Interviewer: The target is a lipocalin/cytosolic fatty-acid binding domain-containing protein from Roseobacter: MKRLARGLALFLLAACASESVPGFRDTSVPITATTRFSPQSFSGRWQVIAAYPSALFPSCAGQQWFADLDAEPAQLTVRCGSSGVYEVPVAVDARGVLQLESAELNRPARAFWVMWMDEEARTAVVGTPGGELGWILNRDRALRPDRLEAAREIMAFNGYDVTRLQRAEP

The starting antibody Fv, numbered sequentially along each chain, is: VH: QVQLVQSGAEVKKPGASVKVSCKASGYTFTSHEIQWVRQAPGQGLEWMGEIFPYSGSTEYTENFKDRVTMTRDTSTSTVYMELSSLRSEDTAVYYCARQPVSRTPSVLFDVWGQGTLVTVSS VL: DIQMTQSPSSLSASVGDRVTITCGASENIENDLNWYQQKPGKAPKLLIYGADNLEDGVPSRFSGSGSGTDFTLTISSLQPEDFATYYCQNLYDTPYTFGQGTKVEIK

Designer: All structures and binding effects here are computed, not measured.

Interviewer: What happens in step one, with VL leucine 91 to methionine and VL threonine 94 to lysine?

Designer: In CDR-L3, the VL Leu91 backbone hydrogen-bonds to target Arg45, while VL Thr94 has no steady contact. Predicted affinity increases, making this the parent. The methionine keeps the backbone bond. The lysine forms a salt bridge with target Asp140, which plausibly helps despite target Arg122 nearby.

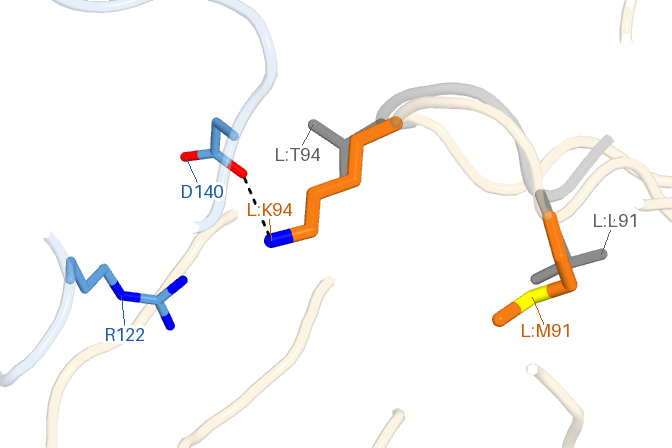
VL Met91 and Lys94 near target Arg122 and Asp140, with old side chains gray, new ones orange and target residues blue. Here and below, any dashes link polar atoms that lie close in one sampled model; the text follows the consensus of the predictions, so the two can differ.

Interviewer: And VH glutamate 33 to methionine with VH valine 107 to alanine?

Designer: VH Glu33, in CDR-H1, makes no stable contact; VH Val107, in CDR-H3, rests against target Arg45. Computed binding goes down sharply. The variant cannot be placed reliably, so contacts offer no explanation.

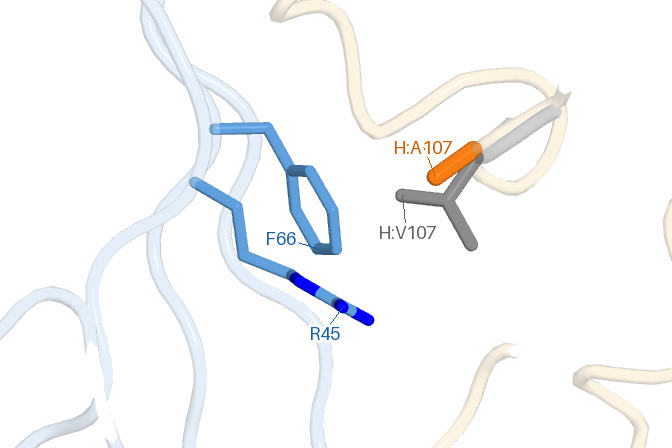
VH valine 107 to alanine, overlaid on the parent's pose beside target Arg45 and Phe66.

Interviewer: Suppose VH valine 107 to alanine accompanies VL asparagine 31 to glycine?

Designer: The valine meets target Arg45, and the CDR-L1 asparagine has no steady partner in this parent. The pair comes out behind in the prediction. Alanine still reaches Arg45 and glycine contacts nothing, but VH Thr104 loses target Phe66, perhaps reflecting looser loop packing.

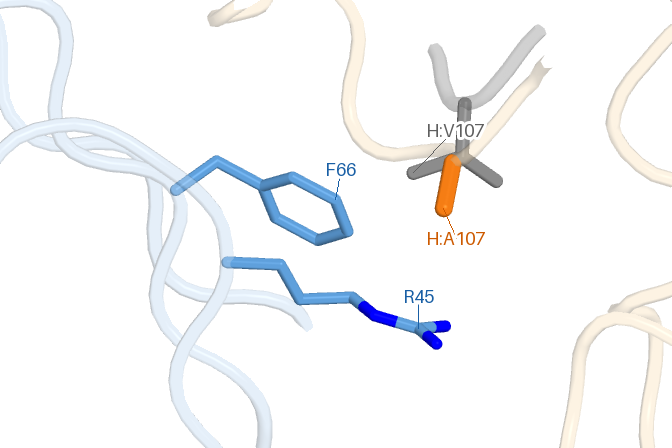
VH valine 107 to alanine, with target Arg45 and Phe66.

Interviewer: How about VH valine 107 to threonine and VL tyrosine 92 to arginine?

Designer: Besides the valine's Arg45 contact, this involves VL Tyr92, which lies against target Arg141 and hydrogen-bonds to it. Predicted affinity decreases greatly, and the binding geometry is uncertain. Putting one arginine against another may cause repulsion.

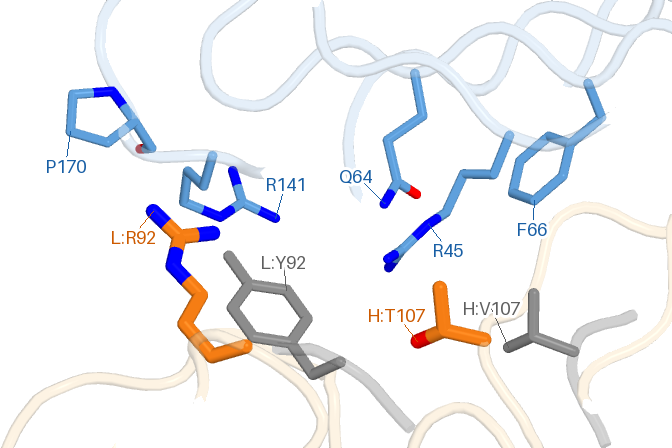
VL Arg92 and VH Thr107, with target Arg45, Phe66 and Arg141.

Interviewer: Step five combines VH valine 107 to alanine, VH leucine 108 to tyrosine and VL asparagine 31 to glycine.

Designer: Of those, only the valine steadily touches the target, at Arg45. This variant is expected to be a stronger binder and becomes the parent. The tyrosine alone distinguishes it from step three, so it earns the credit in this setting. Lacking steady target contact, it may support CDR-H3, where VH Val101 and Arg103 gain packing with target Asp68.

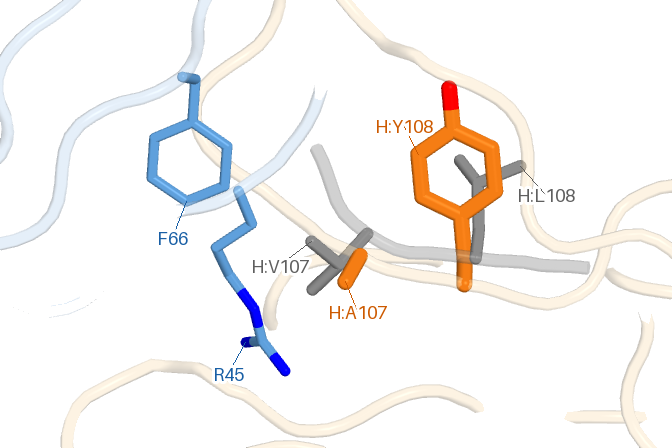
VH Ala107 and Tyr108, with target Arg45 and Phe66.

Interviewer: Next, VH serine 57 to leucine with VL aspartate 32 to asparagine?

Designer: The CDR-H2 serine nestles against target Glu120 and Arg122, hydrogen-bonding to the latter. The aspartate bonds to target Gln64 and forms a salt bridge with target Arg79. Computed binding goes down steeply, leaving no dependable model of the complex. Crowding or the lost charge could be responsible.

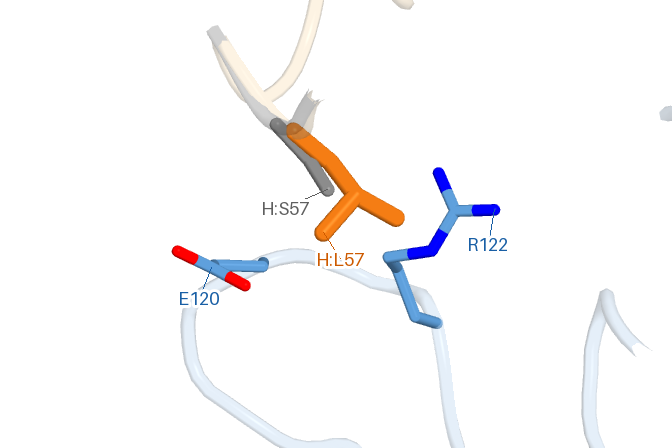
VH serine 57 to leucine, overlaid on the parent's pose beside target Glu120 and Arg122.

Interviewer: What about VH serine 102 to phenylalanine, VH alanine 107 to glutamate and VL methionine 91 to glutamine?

Designer: The serine grazes target Phe66; the alanine and the methionine's backbone meet target Arg45. The trio comes out far behind in the prediction. With no trustworthy placement, the cause is unclear, though added bulk may crowd CDR-H3.

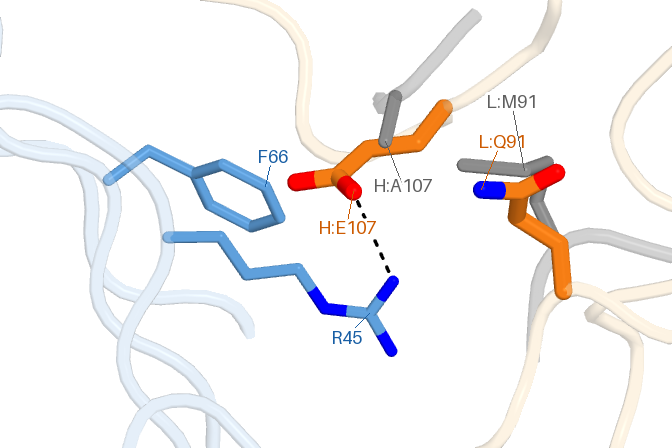
VH Glu107 and VL Gln91, with target Arg45 and Phe66.

Interviewer: And VH serine 57 to isoleucine plus VL aspartate 93 to phenylalanine?

Designer: The serine contacts target Glu120 and Arg122, and the aspartate leans on target Arg141. A much weaker binder is expected, its orientation unresolved. Both edits put larger hydrophobic groups beside charged residues, which may suit neither site.

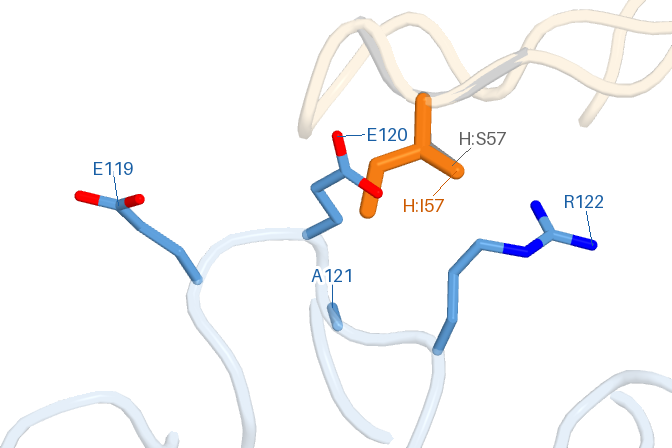
VH serine 57 to isoleucine, overlaid on the parent's pose beside target residues Glu119 to Arg122.

Interviewer: Step nine takes VH arginine 103 to tyrosine and VL glutamate 30 to glutamine.

Designer: The arginine forms a salt bridge with target Asp68 and bonds to the target's Pro73 backbone. The glutamate pairs with target Arg79. Predicted affinity decreases substantially. Tyrosine lies against target Asp68, Ala71 and Gln75, while glutamine only brushes Arg79. Losing both salt bridges is the likely cost.

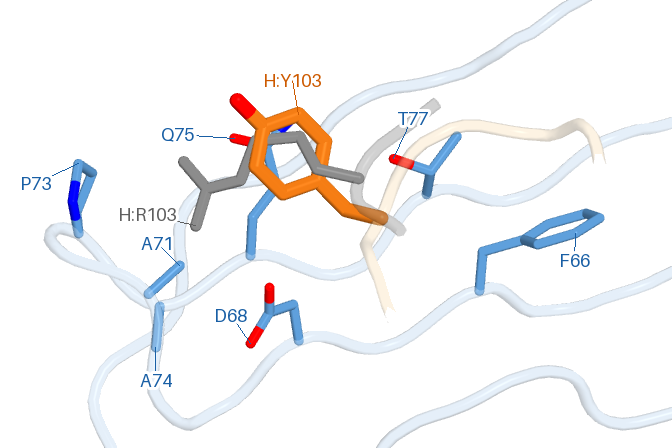
VH arginine 103 to tyrosine, with target Asp68, Ala71, Pro73 and Gln75.

Interviewer: What follows from VH serine 57 to valine and VH alanine 107 to tryptophan?

Designer: They start against the target's Glu120–Arg122 loop and Arg45, respectively. Computed binding goes down heavily, without a credible docked structure. Tryptophan may not fit. Also, every hydrophobic replacement of VH Ser57 has accompanied a large drop, though always with another edit.

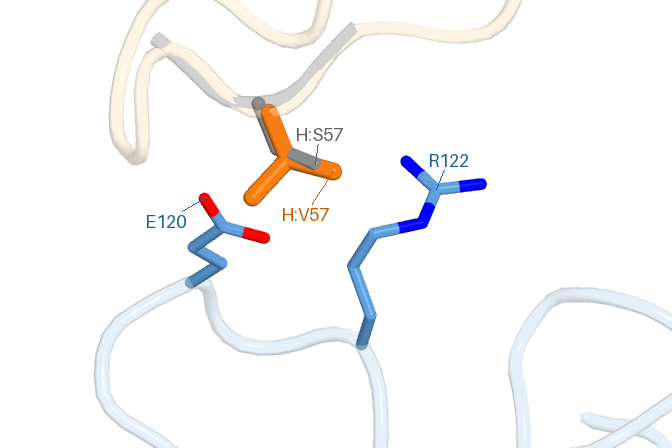
VH serine 57 to valine, overlaid on the parent's pose beside target Glu120 and Arg122.

Interviewer: Then VH valine 101 to isoleucine with VL glutamate 30 to phenylalanine?

Designer: The valine touches target Ser43, Gly44 and Asp68; the glutamate pairs with target Arg79. This comes out behind in the prediction. Isoleucine loses Gly44, and phenylalanine settles against target Gly62 and Gly81, probably a poor trade for a salt bridge.

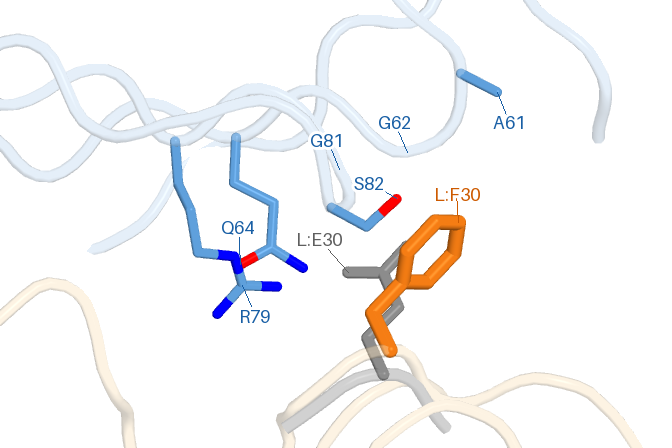
VL glutamate 30 to phenylalanine, with target Gly62, Arg79 and Gly81.

Interviewer: And VH serine 57 to glycine with VH serine 106 to glutamine?

Designer: The first contacts target Glu120 and Arg122; the second skims target Phe66. Predicted affinity is essentially unchanged, so the parent stays. Glycine makes only faint contact, and glutamine still skims Phe66. This suggests smallness matters more at VH 57 than the serine's hydrogen bond.

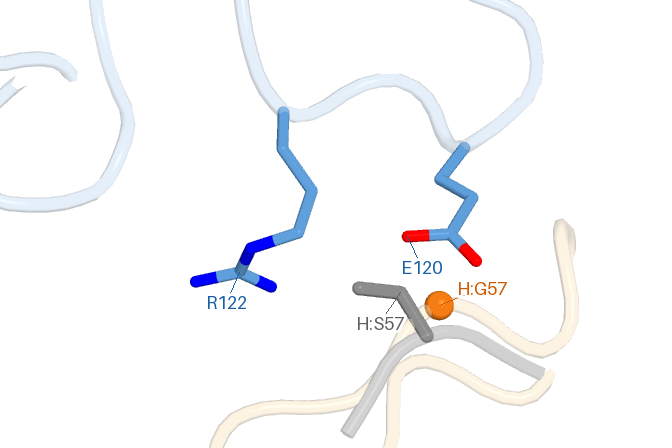
VH serine 57 to glycine, with target Glu120 and Arg122.

Interviewer: Step thirteen pairs VH glutamate 33 to methionine with VH proline 100 to lysine.

Designer: Neither original residue holds a steady contact. Computed binding goes up, giving a new parent. Methionine lies against target Arg139, and VH Phe52 and Tyr54 gain target Ala121, while the lysine has no stable partner. Extra packing may explain it, but the same methionine appeared in step two's drop, so context seems important.

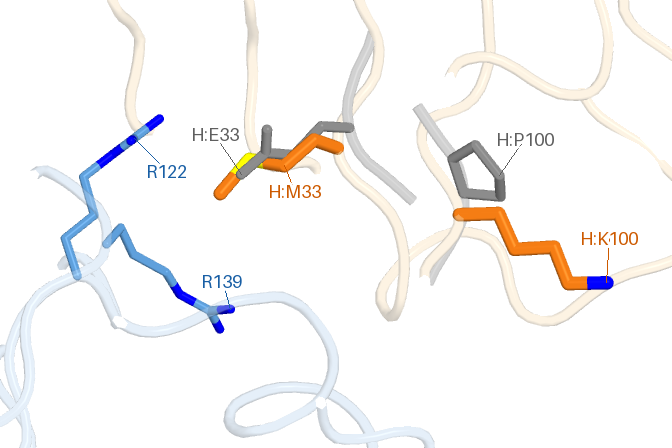
VH Met33 and Lys100, with target Arg122 and Arg139.

Interviewer: What about VH proline 105 to aspartate and VL tyrosine 96 to asparagine?

Designer: The proline sits on target Phe66, Thr77, Arg79 and Val85, and the tyrosine hydrogen-bonds to target Arg45. This is expected to be a weaker binder. Aspartate loses Phe66 and Thr77 without gaining a salt bridge, and the shorter asparagine misses Arg45. Either loss could matter.

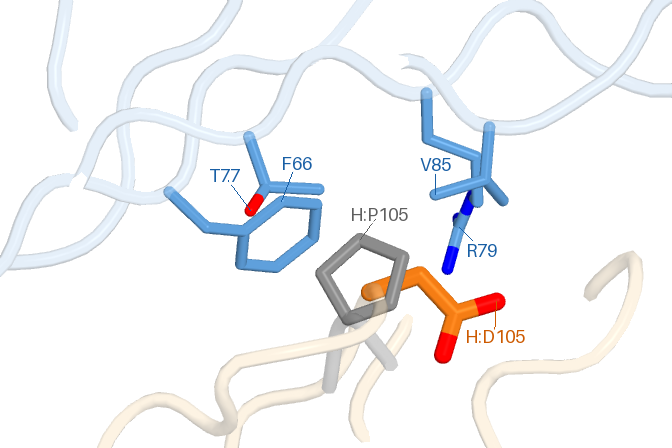
VH proline 105 to aspartate, with target Phe66, Thr77, Arg79 and Val85.

Interviewer: And VH glutamate 59 to glutamine, VH proline 105 to leucine and VH serine 106 to arginine?

Designer: The glutamate lies near like-charged target Asp140, the proline covers that same patch, and the serine skims target Phe66. Predicted affinity decreases markedly. Glutamine hydrogen-bonds to Asp140 and leucine spreads to target Arg45, Gln64 and Trp65, but the arginine approaches target Arg79. Repulsion, or losing proline's rigidity, may outweigh those gains.

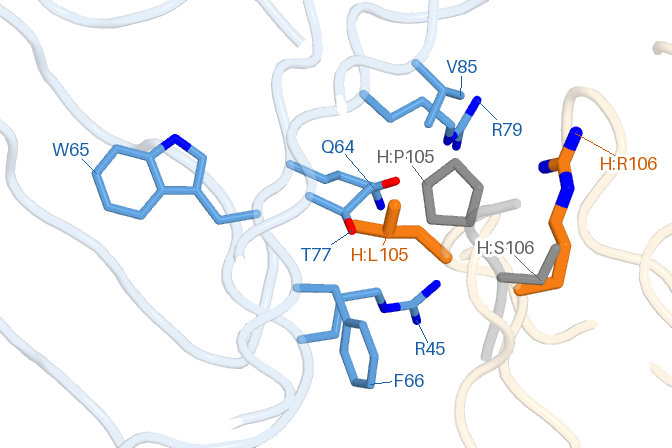
VH Leu105 and Arg106, with target Arg45, Gln64, Trp65, Phe66 and Arg79.

Interviewer: Which design is best overall?

Designer: Step thirteen's, which comes out far ahead of the start in the prediction. It carries VH Met33, Lys100, Ala107 and Tyr108, and VL Gly31, Met91 and Lys94: VH: QVQLVQSGAEVKKPGASVKVSCKASGYTFTSHMIQWVRQAPGQGLEWMGEIFPYSGSTEYTENFKDRVTMTRDTSTSTVYMELSSLRSEDTAVYYCARQKVSRTPSAYFDVWGQGTLVTVSS VL: DIQMTQSPSSLSASVGDRVTITCGASENIEGDLNWYQQKPGKAPKLLIYGADNLEDGVPSRFSGSGSGTDFTLTISSLQPEDFATYYCQNMYDKPYTFGQGTKVEIK

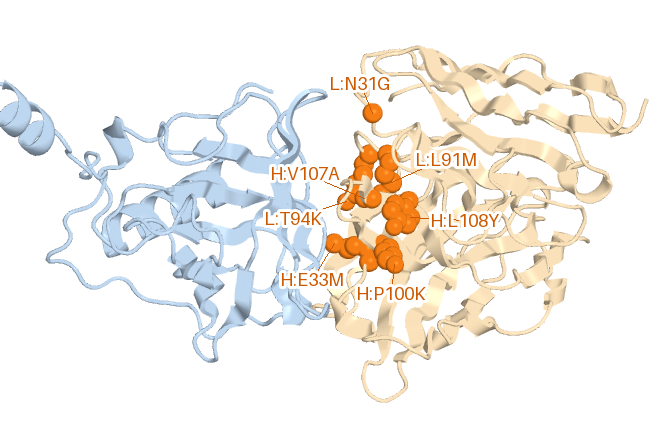
The final complex, target pale blue and binder pale orange, with changed side chains as orange spheres.

Interviewer: So what does this target want?

Designer: The predictions favor matching its charges: acidic VL Glu30 and Asp32 at target Arg79, VL Lys94 at target Asp140, and VH Arg103 reaching a target carboxylate, Glu87 in the final model. They favor VL Tyr92 and Tyr96 hydrogen-bonding to target Arg141 and Arg45, compact VH Pro105 on the target's Phe66 patch, and small residues at VH 57 and 107, with VH Tyr108 beside the latter.

They disfavor extra bulk at those small positions, removing salt bridges, and placing arginines against the target's own. Since edits come in groups, most single-position preferences remain inferences.